A lone histidine, on a loop between two strands, marks this site on a DUF2867 domain-containing protein from Acetobacteraceae. Acidic residues follow it along the chain, and a serine-bearing loop and a helix lie nearby. The binder is an antibody Fv.

Target sequence: MAFRTTVTKRTPPRESSLTDWYTGADFIDSYEVALPPAYTVDMRVIAQSVFGKPTLWFRALLFIRDIVMARFNVKTSSGLRQSGNEDKINFFSVLASHSDEIILGANDTHLDFRLSLLVQRAANGPSRLSATTVVHCHNRLGQIYITVIAPFHRMVVISNLRRAAANGFGHE

Starting Fv: VH: EVKLEESGGGLVQPGGSLKLSCAASGFDLDDYYMSWVRQTPDKRLELVAATRAFGGSTYYPDSVKGRFTISRDRAKNTLYLQMSSLKSEDTAMYYCTRGKYTISSRIDYWGQGTLVTVSA VL: DIVMTQSQKFMSTSVGDRVTVTCKASQNVNIQVAWYQQKPGQSPKGLIYSASTRASGVPDRFIGSGSGTDFTLTISNVQSGDLAEYFCQQSFNDNRTFGAGTKLELK

Predicted complex (target, then binder):
Amino acid sequence: MAFRTTVTKRTPPRESSLTDWYTGADFIDSYEVALPPAYTVDMRVIAQSVFGKPTLWFRALLFIRDIVMARFNVKTSSGLRQSGNEDKINFFSVLASHSDEIILGANDTHLDFRLSLLVQRAANGPSRLSATTVVHCHNRLGQIYITVIAPFHRMVVISNLRRAAANGFGHE
Amino acid sequence: EVKLEESGGGLVQPGGSLKLSCAASGFDLDDYYMSWVRQTPDKRLELVAATRAFGGSTYYPDSVKGRFTISRDRAKNTLYLQMSSLKSEDTAMYYCTRGKYTISSRIDYWGQGTLVTVSA
Amino acid sequence: DIVMTQSQKFMSTSVGDRVTVTCKASQNVNIQVAWYQQKPGQSPKGLIYSASTRASGVPDRFIGSGSGTDFTLTISNVQSGDLAEYFCQQSFNDNRTFGAGTKLELK
Repeated sequence: MAFRTTVTKRTPPRESSLTDWYTGADFIDSYEVALPPAYTVDMRVIAQSVFGKPTLWFRALLFIRDIVMARFNVKTSSGLRQSGNEDKINFFSVLASHSDEIILGANDTHLDFRLSLLVQRAANGPSRLSATTVVHCHNRLGQIYITVIAPFHRMVVISNLRRAAANGFGHE
Repeated sequence: EVKLEESGGGLVQPGGSLKLSCAASGFDLDDYYMSWVRQTPDKRLELVAATRAFGGSTYYPDSVKGRFTISRDRAKNTLYLQMSSLKSEDTAMYYCTRGKYTISSRIDYWGQGTLVTVSA
Repeated sequence: DIVMTQSQKFMSTSVGDRVTVTCKASQNVNIQVAWYQQKPGQSPKGLIYSASTRASGVPDRFIGSGSGTDFTLTISNVQSGDLAEYFCQQSFNDNRTFGAGTKLELK
């Protein structure tokens, strides 16, 4: 019998290391899904499963962002430059890598965003995975962008979580 | 006013046990990332136990895993560190610390510390 | 474990000087570095987080910088109250390791 993979919208977890970003956020949402029973948690494997292969919707969001940026001749700020070795999953820099939470993100001229994948263990039942997105806009163009893409963002996150759950969040 | 008061330190023989307490006032302990940081005689600092808010996960470095246990008593607003199988290298000043659980290492309050000496 | 290395244990200075304390991580920690000040007989106090953001109440003369593996704390216009030990700490992973400290002494 297949494990149920219902993705549910939730209040952003208070346990997350992103909590100081929740205040003043221009966009914030959170989705939760059950991990398979007896899953051995590895946050990098989970993050690669959820964000490692962009969906069509995610590529469309990047394309829209690039068109908007090109139209206004806005350069990527120095905040996107990093020294040393890159540590990335797809397009996202790894900002923190803990045993139960991984934080991804990017800074842009118009907005900064953070993605949290947090595993919360349950005394009774399977562990839960929460995916939280937080965005801080720098200007009106960033605010317009996030307003336009909000419904598509929801579809992307849900789709990625469903796909990752269908594949057992990586190897097994 | 935020205040952290540690107690329970003292002299103990190797292999012994000790329970440290940290009485918190001015905030609800359960709402914060709480930890114990020790400072050895050579002034080195080491995180030895941490716990997330709301009964979340705990963390221990390999140096103390299996010997130290962090816990909280929500009714007394008190954080504990149960130490067992103590070794001479555990001799240190033990600080109770509060942090907002953020991706930055933001310990915003430190207690005054309680001294633990492990000596034959 | 991520090792945070502060190569100088001691630095001598005079009031009014500019000093730079360095901290090197054994691997990329992005900007997840904090700096703490500990005066003799006192508990540590947070100065800088996220490599360059000053904690509330910290004077502008304390300047943090760096990303990846190389981090600095610069103190301009050193005052007698700044004579203390300074520690870096990474928060990129769970062990949140500290550097060994750099003690700033009056010349």

All structures are predicted, and each substitution's effect is inferred from the modelled interface rather than measured. Heavy- and light-chain residues carry the prefixes H: and L:, target residues carry none, and numbering is sequential along each chain.

In the starting design, which is the first lead, CDR-H2 faces R14, E15, D100 and E101, CDR-H3 lies along S16 to D20 and reaches the strands, and CDR-L3 follows V94 to S99.

## Variant 1: L:R96→K

The predicted effect of L:R96→K, in CDR-L3, is positive. Arginine and lysine both only graze H98, so local contacts do not explain the gain. Elsewhere, H:Y101 gains a hydrogen bond to the E15 backbone, H:I103 shifts its packing from S17 to L18, and L:Q32 stops packing against L95. This variant becomes the current lead.

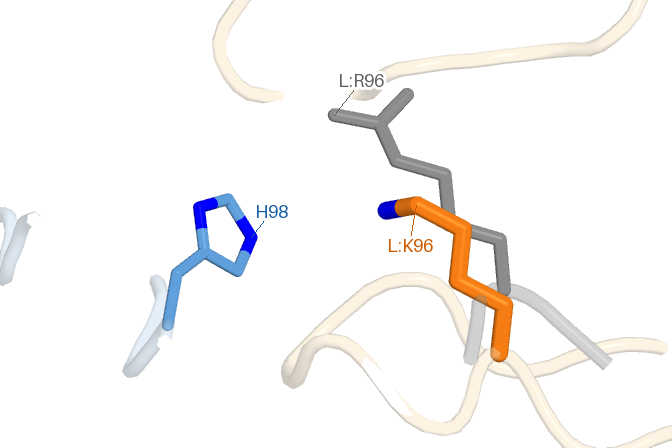
L:R96→K beside H98, with the old side chain gray, the new one orange and the target blue. Each close-up shows one of several predicted models, with close polar atoms joined by dashes; the text counts only contacts that most of the models share.

## Variant 2: H:S57→N

H:S57→N, in CDR-H2, outperforms the current lead in silico and is carried forward. Serine hydrogen-bonds to D100. Asparagine keeps that bond, rests against D100 and also bonds to the backbone of V119 and R121, probably because its longer amide can bridge both segments. Nearby, H:R52 replaces H:F54 in packing against E15.

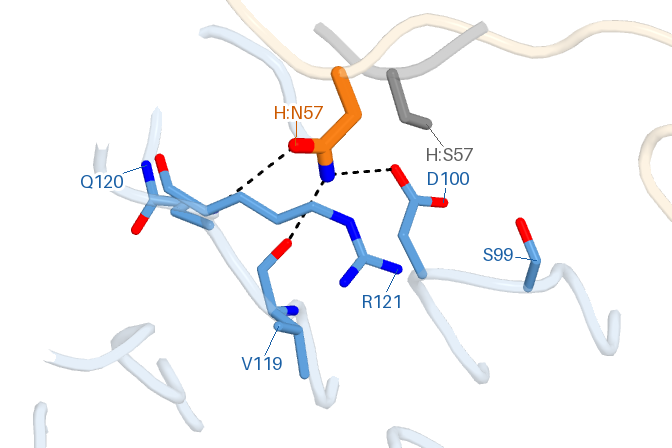
H:S57→N with D100, V119 and R121.

## Variant 3: L:F92→L

L:F92→L, in CDR-L3, has a strongly negative predicted effect and is discarded. Phenylalanine covers V94, L95, A96 and S97, whereas leucine lies against L95 alone, although the main-chain hydrogen bond with S97 survives. Some CDR-H2 bonds are also lost. Hydrophobicity alone seems insufficient, and this strand may need the breadth of a ring.

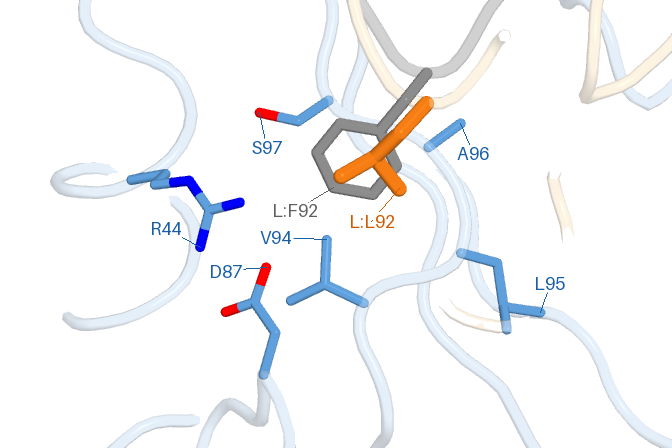
L:F92→L with V94, L95, A96 and S97.

## Variant 4: L:N28→S

In CDR-L1, L:N28→S performs about as well as the current lead in silico. Asparagine's hydrogen bond to N85 gives way to a glancing contact with E86. That bond apparently contributes little, as is common where water can substitute. Asparagine stays.

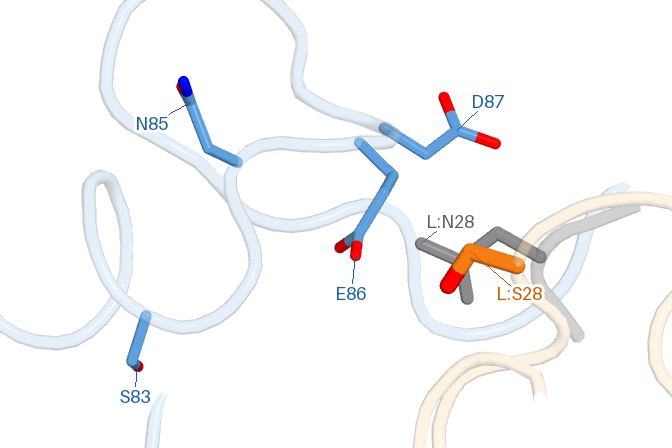
L:N28→S near N85, E86 and D87.

## Variant 5: H:Y101→P

For H:Y101→P, in CDR-H3, the predicted effect is positive. Tyrosine lies against E15, S16 and T19 and shares a main-chain hydrogen bond with D20. Proline gives these up and bonds through its backbone to T19, while the L:F92 backbone gains a bond to H98. Proline's restricted geometry may favor a loop shape that matters more than the lost packing. The substitution joins the current lead.

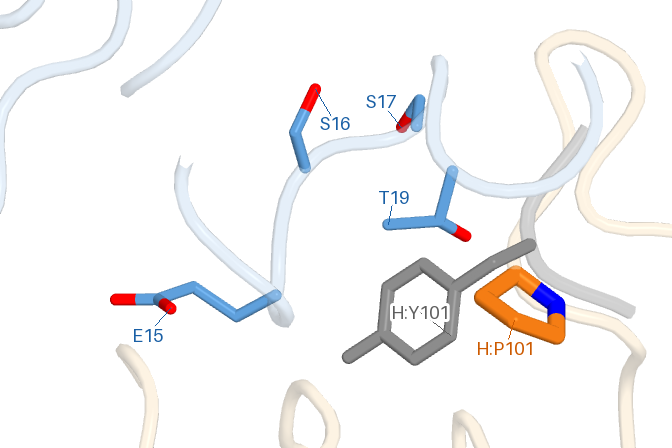
H:Y101→P with E15, S16, S17 and T19.

## Variant 6: H:R52→I

H:R52→I, in CDR-H2, underperforms by a wide margin in silico. Arginine forms salt bridges with D100 and E101, lies against E15, and hydrogen-bonds to S17 and the E15 backbone. The variant cannot be placed reliably on the target, so its contacts are unknown. A short, nonpolar side chain presumably cannot link the acidic pair to the neighboring loop. Arginine is retained.

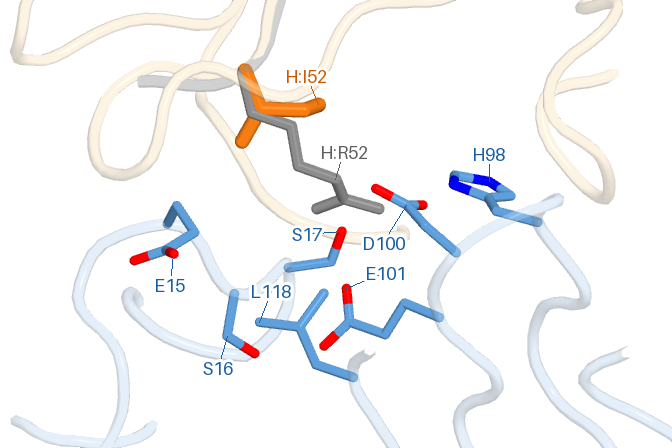
H:R52→I, overlaid on the earlier design's pose, with E15, S17, D100 and E101.

## Variant 7: H:N57→E

The predicted effect of H:N57→E is negative. Glutamate touches D100 and forms a salt bridge with R121, but loses asparagine's hydrogen bonds to D100 and the backbone of V119 and R121. A carboxylate cannot donate hydrogen bonds and may be repelled by D100, which could outweigh the new ion pair. The current lead stands.

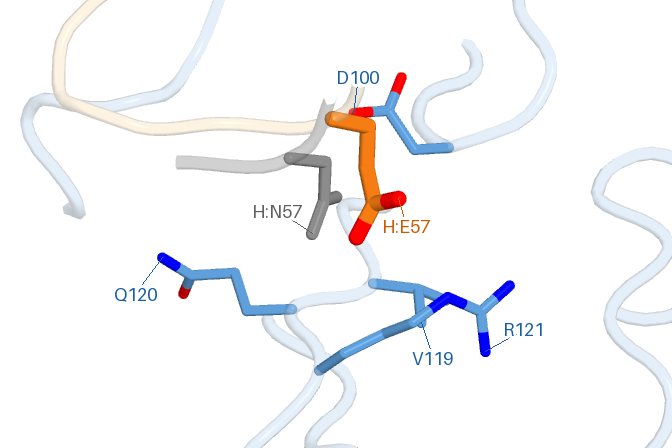
H:N57→E with D100, V119, Q120 and R121.

## Variant 8: H:D108→T

H:D108→T, in CDR-H3, is essentially neutral in silico and is not adopted. Neither residue makes a persistent contact with the target, which is consistent with the lost charge mattering little.

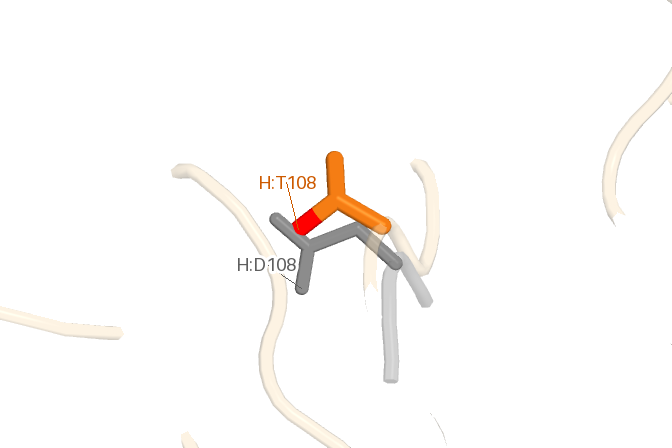
H:D108→T, with no target residue near enough to be drawn.

## Variant 9: L:K96→H

With L:K96→H, the design underperforms in silico, so lysine stays. The faint contact with H98 disappears. Meanwhile H:R52 gains a hydrogen bond to H98 but stops packing against E15, and H:N57 loses its bond to the R121 backbone. The cost may therefore be indirect, arising through CDR-H2.

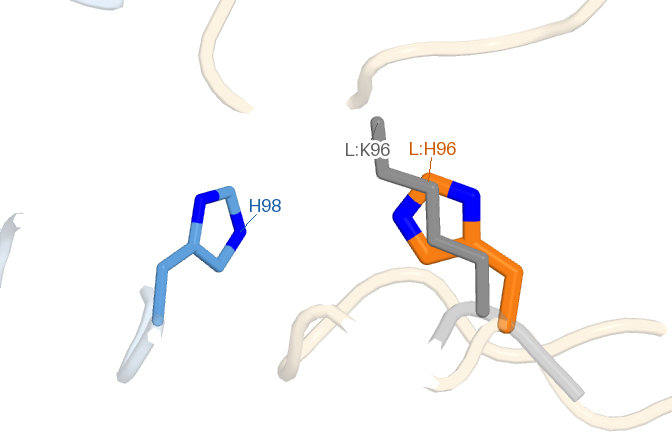
L:K96→H with H98.

## Variant 10: H:T102→Q

Little change is predicted for H:T102→Q, in CDR-H3. Threonine and glutamine both rest against D20, and the longer side chain finds no additional partner. The current lead keeps threonine.

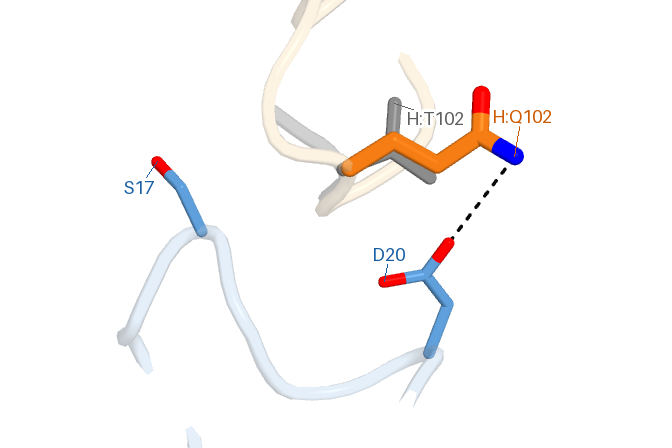
H:T102→Q with S17 and D20.

## Variant 11: L:F92→S

L:F92→S greatly underperforms the current lead in silico and is dropped. Serine preserves the main-chain bond with S97 but loses all packing from V94 to S97, along with the backbone bond to H98. Together with the leucine result, this suggests that backbone pairing cannot compensate for losing the ring's coverage of the strand.

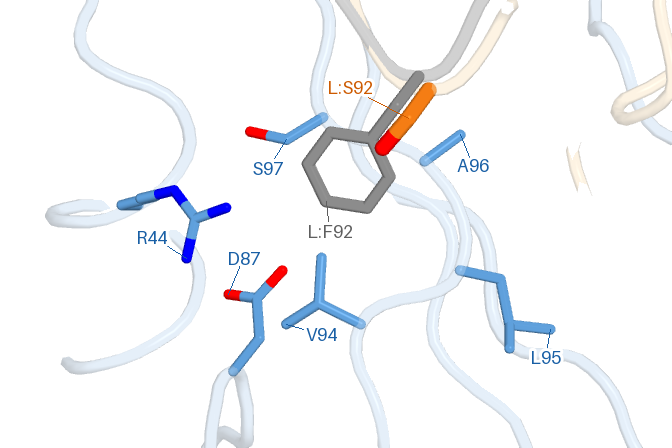
L:F92→S with the strand from V94 to S97.

## Variant 12: L:Q32→K

A negative effect is predicted for L:Q32→K, in CDR-L1. Both residues hydrogen-bond to the L95 backbone, so the contacts offer no explanation. One possibility is the cost of bringing a charge into the interface without an acidic partner. Glutamine remains.

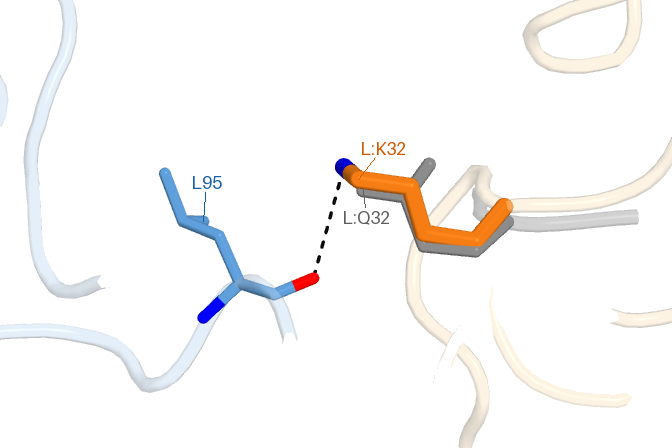
L:Q32→K beside L95.

## Variant 13: H:N57→H

H:N57→H underperforms in silico and is set aside. Histidine hydrogen-bonds to S99 and lies against S99 and D100, but lacks asparagine's bonds to D100, V119 and R121. As with glutamate, H:P101 also loses its bond to T19. The bulkier ring seems unable to reproduce the amide's bridging geometry.

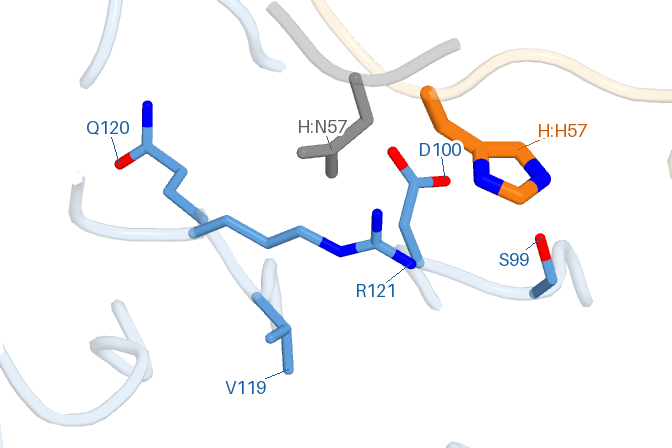
H:N57→H with S99, D100, V119 and R121.

## Variant 14: H:I103→Q

The predicted effect of H:I103→Q, in CDR-H3, is strongly negative. Glutamine keeps the main-chain bond with S17 but loses isoleucine's packing against L18 and the target's I103, and several contacts shift in other loops. A polar amide is probably a poor match for this hydrophobic patch. Isoleucine is kept.

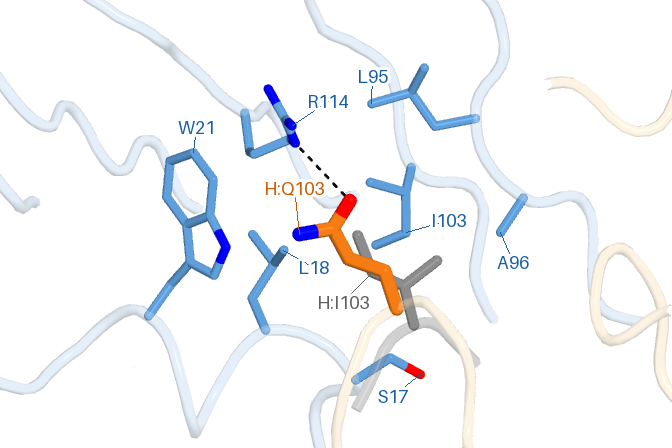
H:I103→Q with target residues S17, L18, L95 and I103.

## The resulting design

The best design overall is variant 5, which carries L:R96→K/H:S57→N/H:Y101→P. It far outperforms the starting Fv in silico, and its interface is predicted with confidence, although actual binding is untested.

Final Fv: VH: EVKLEESGGGLVQPGGSLKLSCAASGFDLDDYYMSWVRQTPDKRLELVAATRAFGGNTYYPDSVKGRFTISRDRAKNTLYLQMSSLKSEDTAMYYCTRGKPTISSRIDYWGQGTLVTVSA VL: DIVMTQSQKFMSTSVGDRVTVTCKASQNVNIQVAWYQQKPGQSPKGLIYSASTRASGVPDRFIGSGSGTDFTLTISNVQSGDLAEYFCQQSFNDNKTFGAGTKLELK

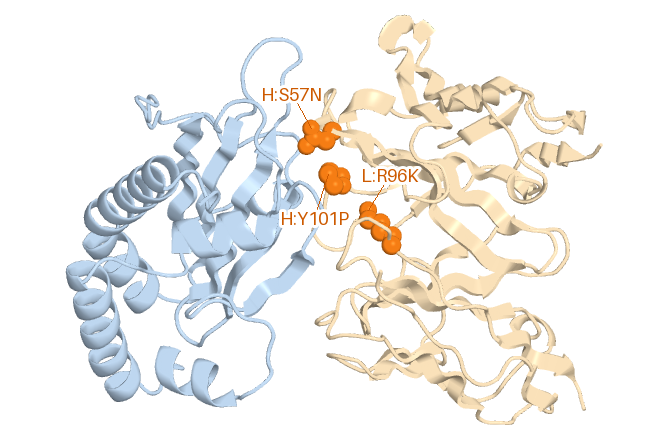
The whole final complex, with the target pale blue, the binder pale orange and the side chains changed by L:R96→K/H:S57→N/H:Y101→P as orange spheres.

## What the predictions favor

The predictions favor a binder built on three anchors: an arginine at H:52 that links D100 and E101 to E15 and S17, a phenylalanine at L:92 that covers the strand from V94 to S97, and a hydrophobic isoleucine at H:103 against L18 and the target's I103. At the latter two positions, main-chain hydrogen bonds persist even in much poorer variants, so side-chain fit appears decisive.

Around these anchors, the models prefer a compact, neutral amide at H:57 that bridges D100 and the backbone of V119 and R121. They also prefer proline to tyrosine at H:101 and, for less evident reasons, lysine to arginine or histidine at L:96. L:28, H:102 and H:108 each tolerate the one polar replacement tried.

The predictions argue against glutamate or histidine at H:57 and lysine at L:32. Above all, they disfavor replacing the arginine at H:52 with a nonpolar residue, shrinking the aromatic side chain at L:92, or putting a polar one at H:103.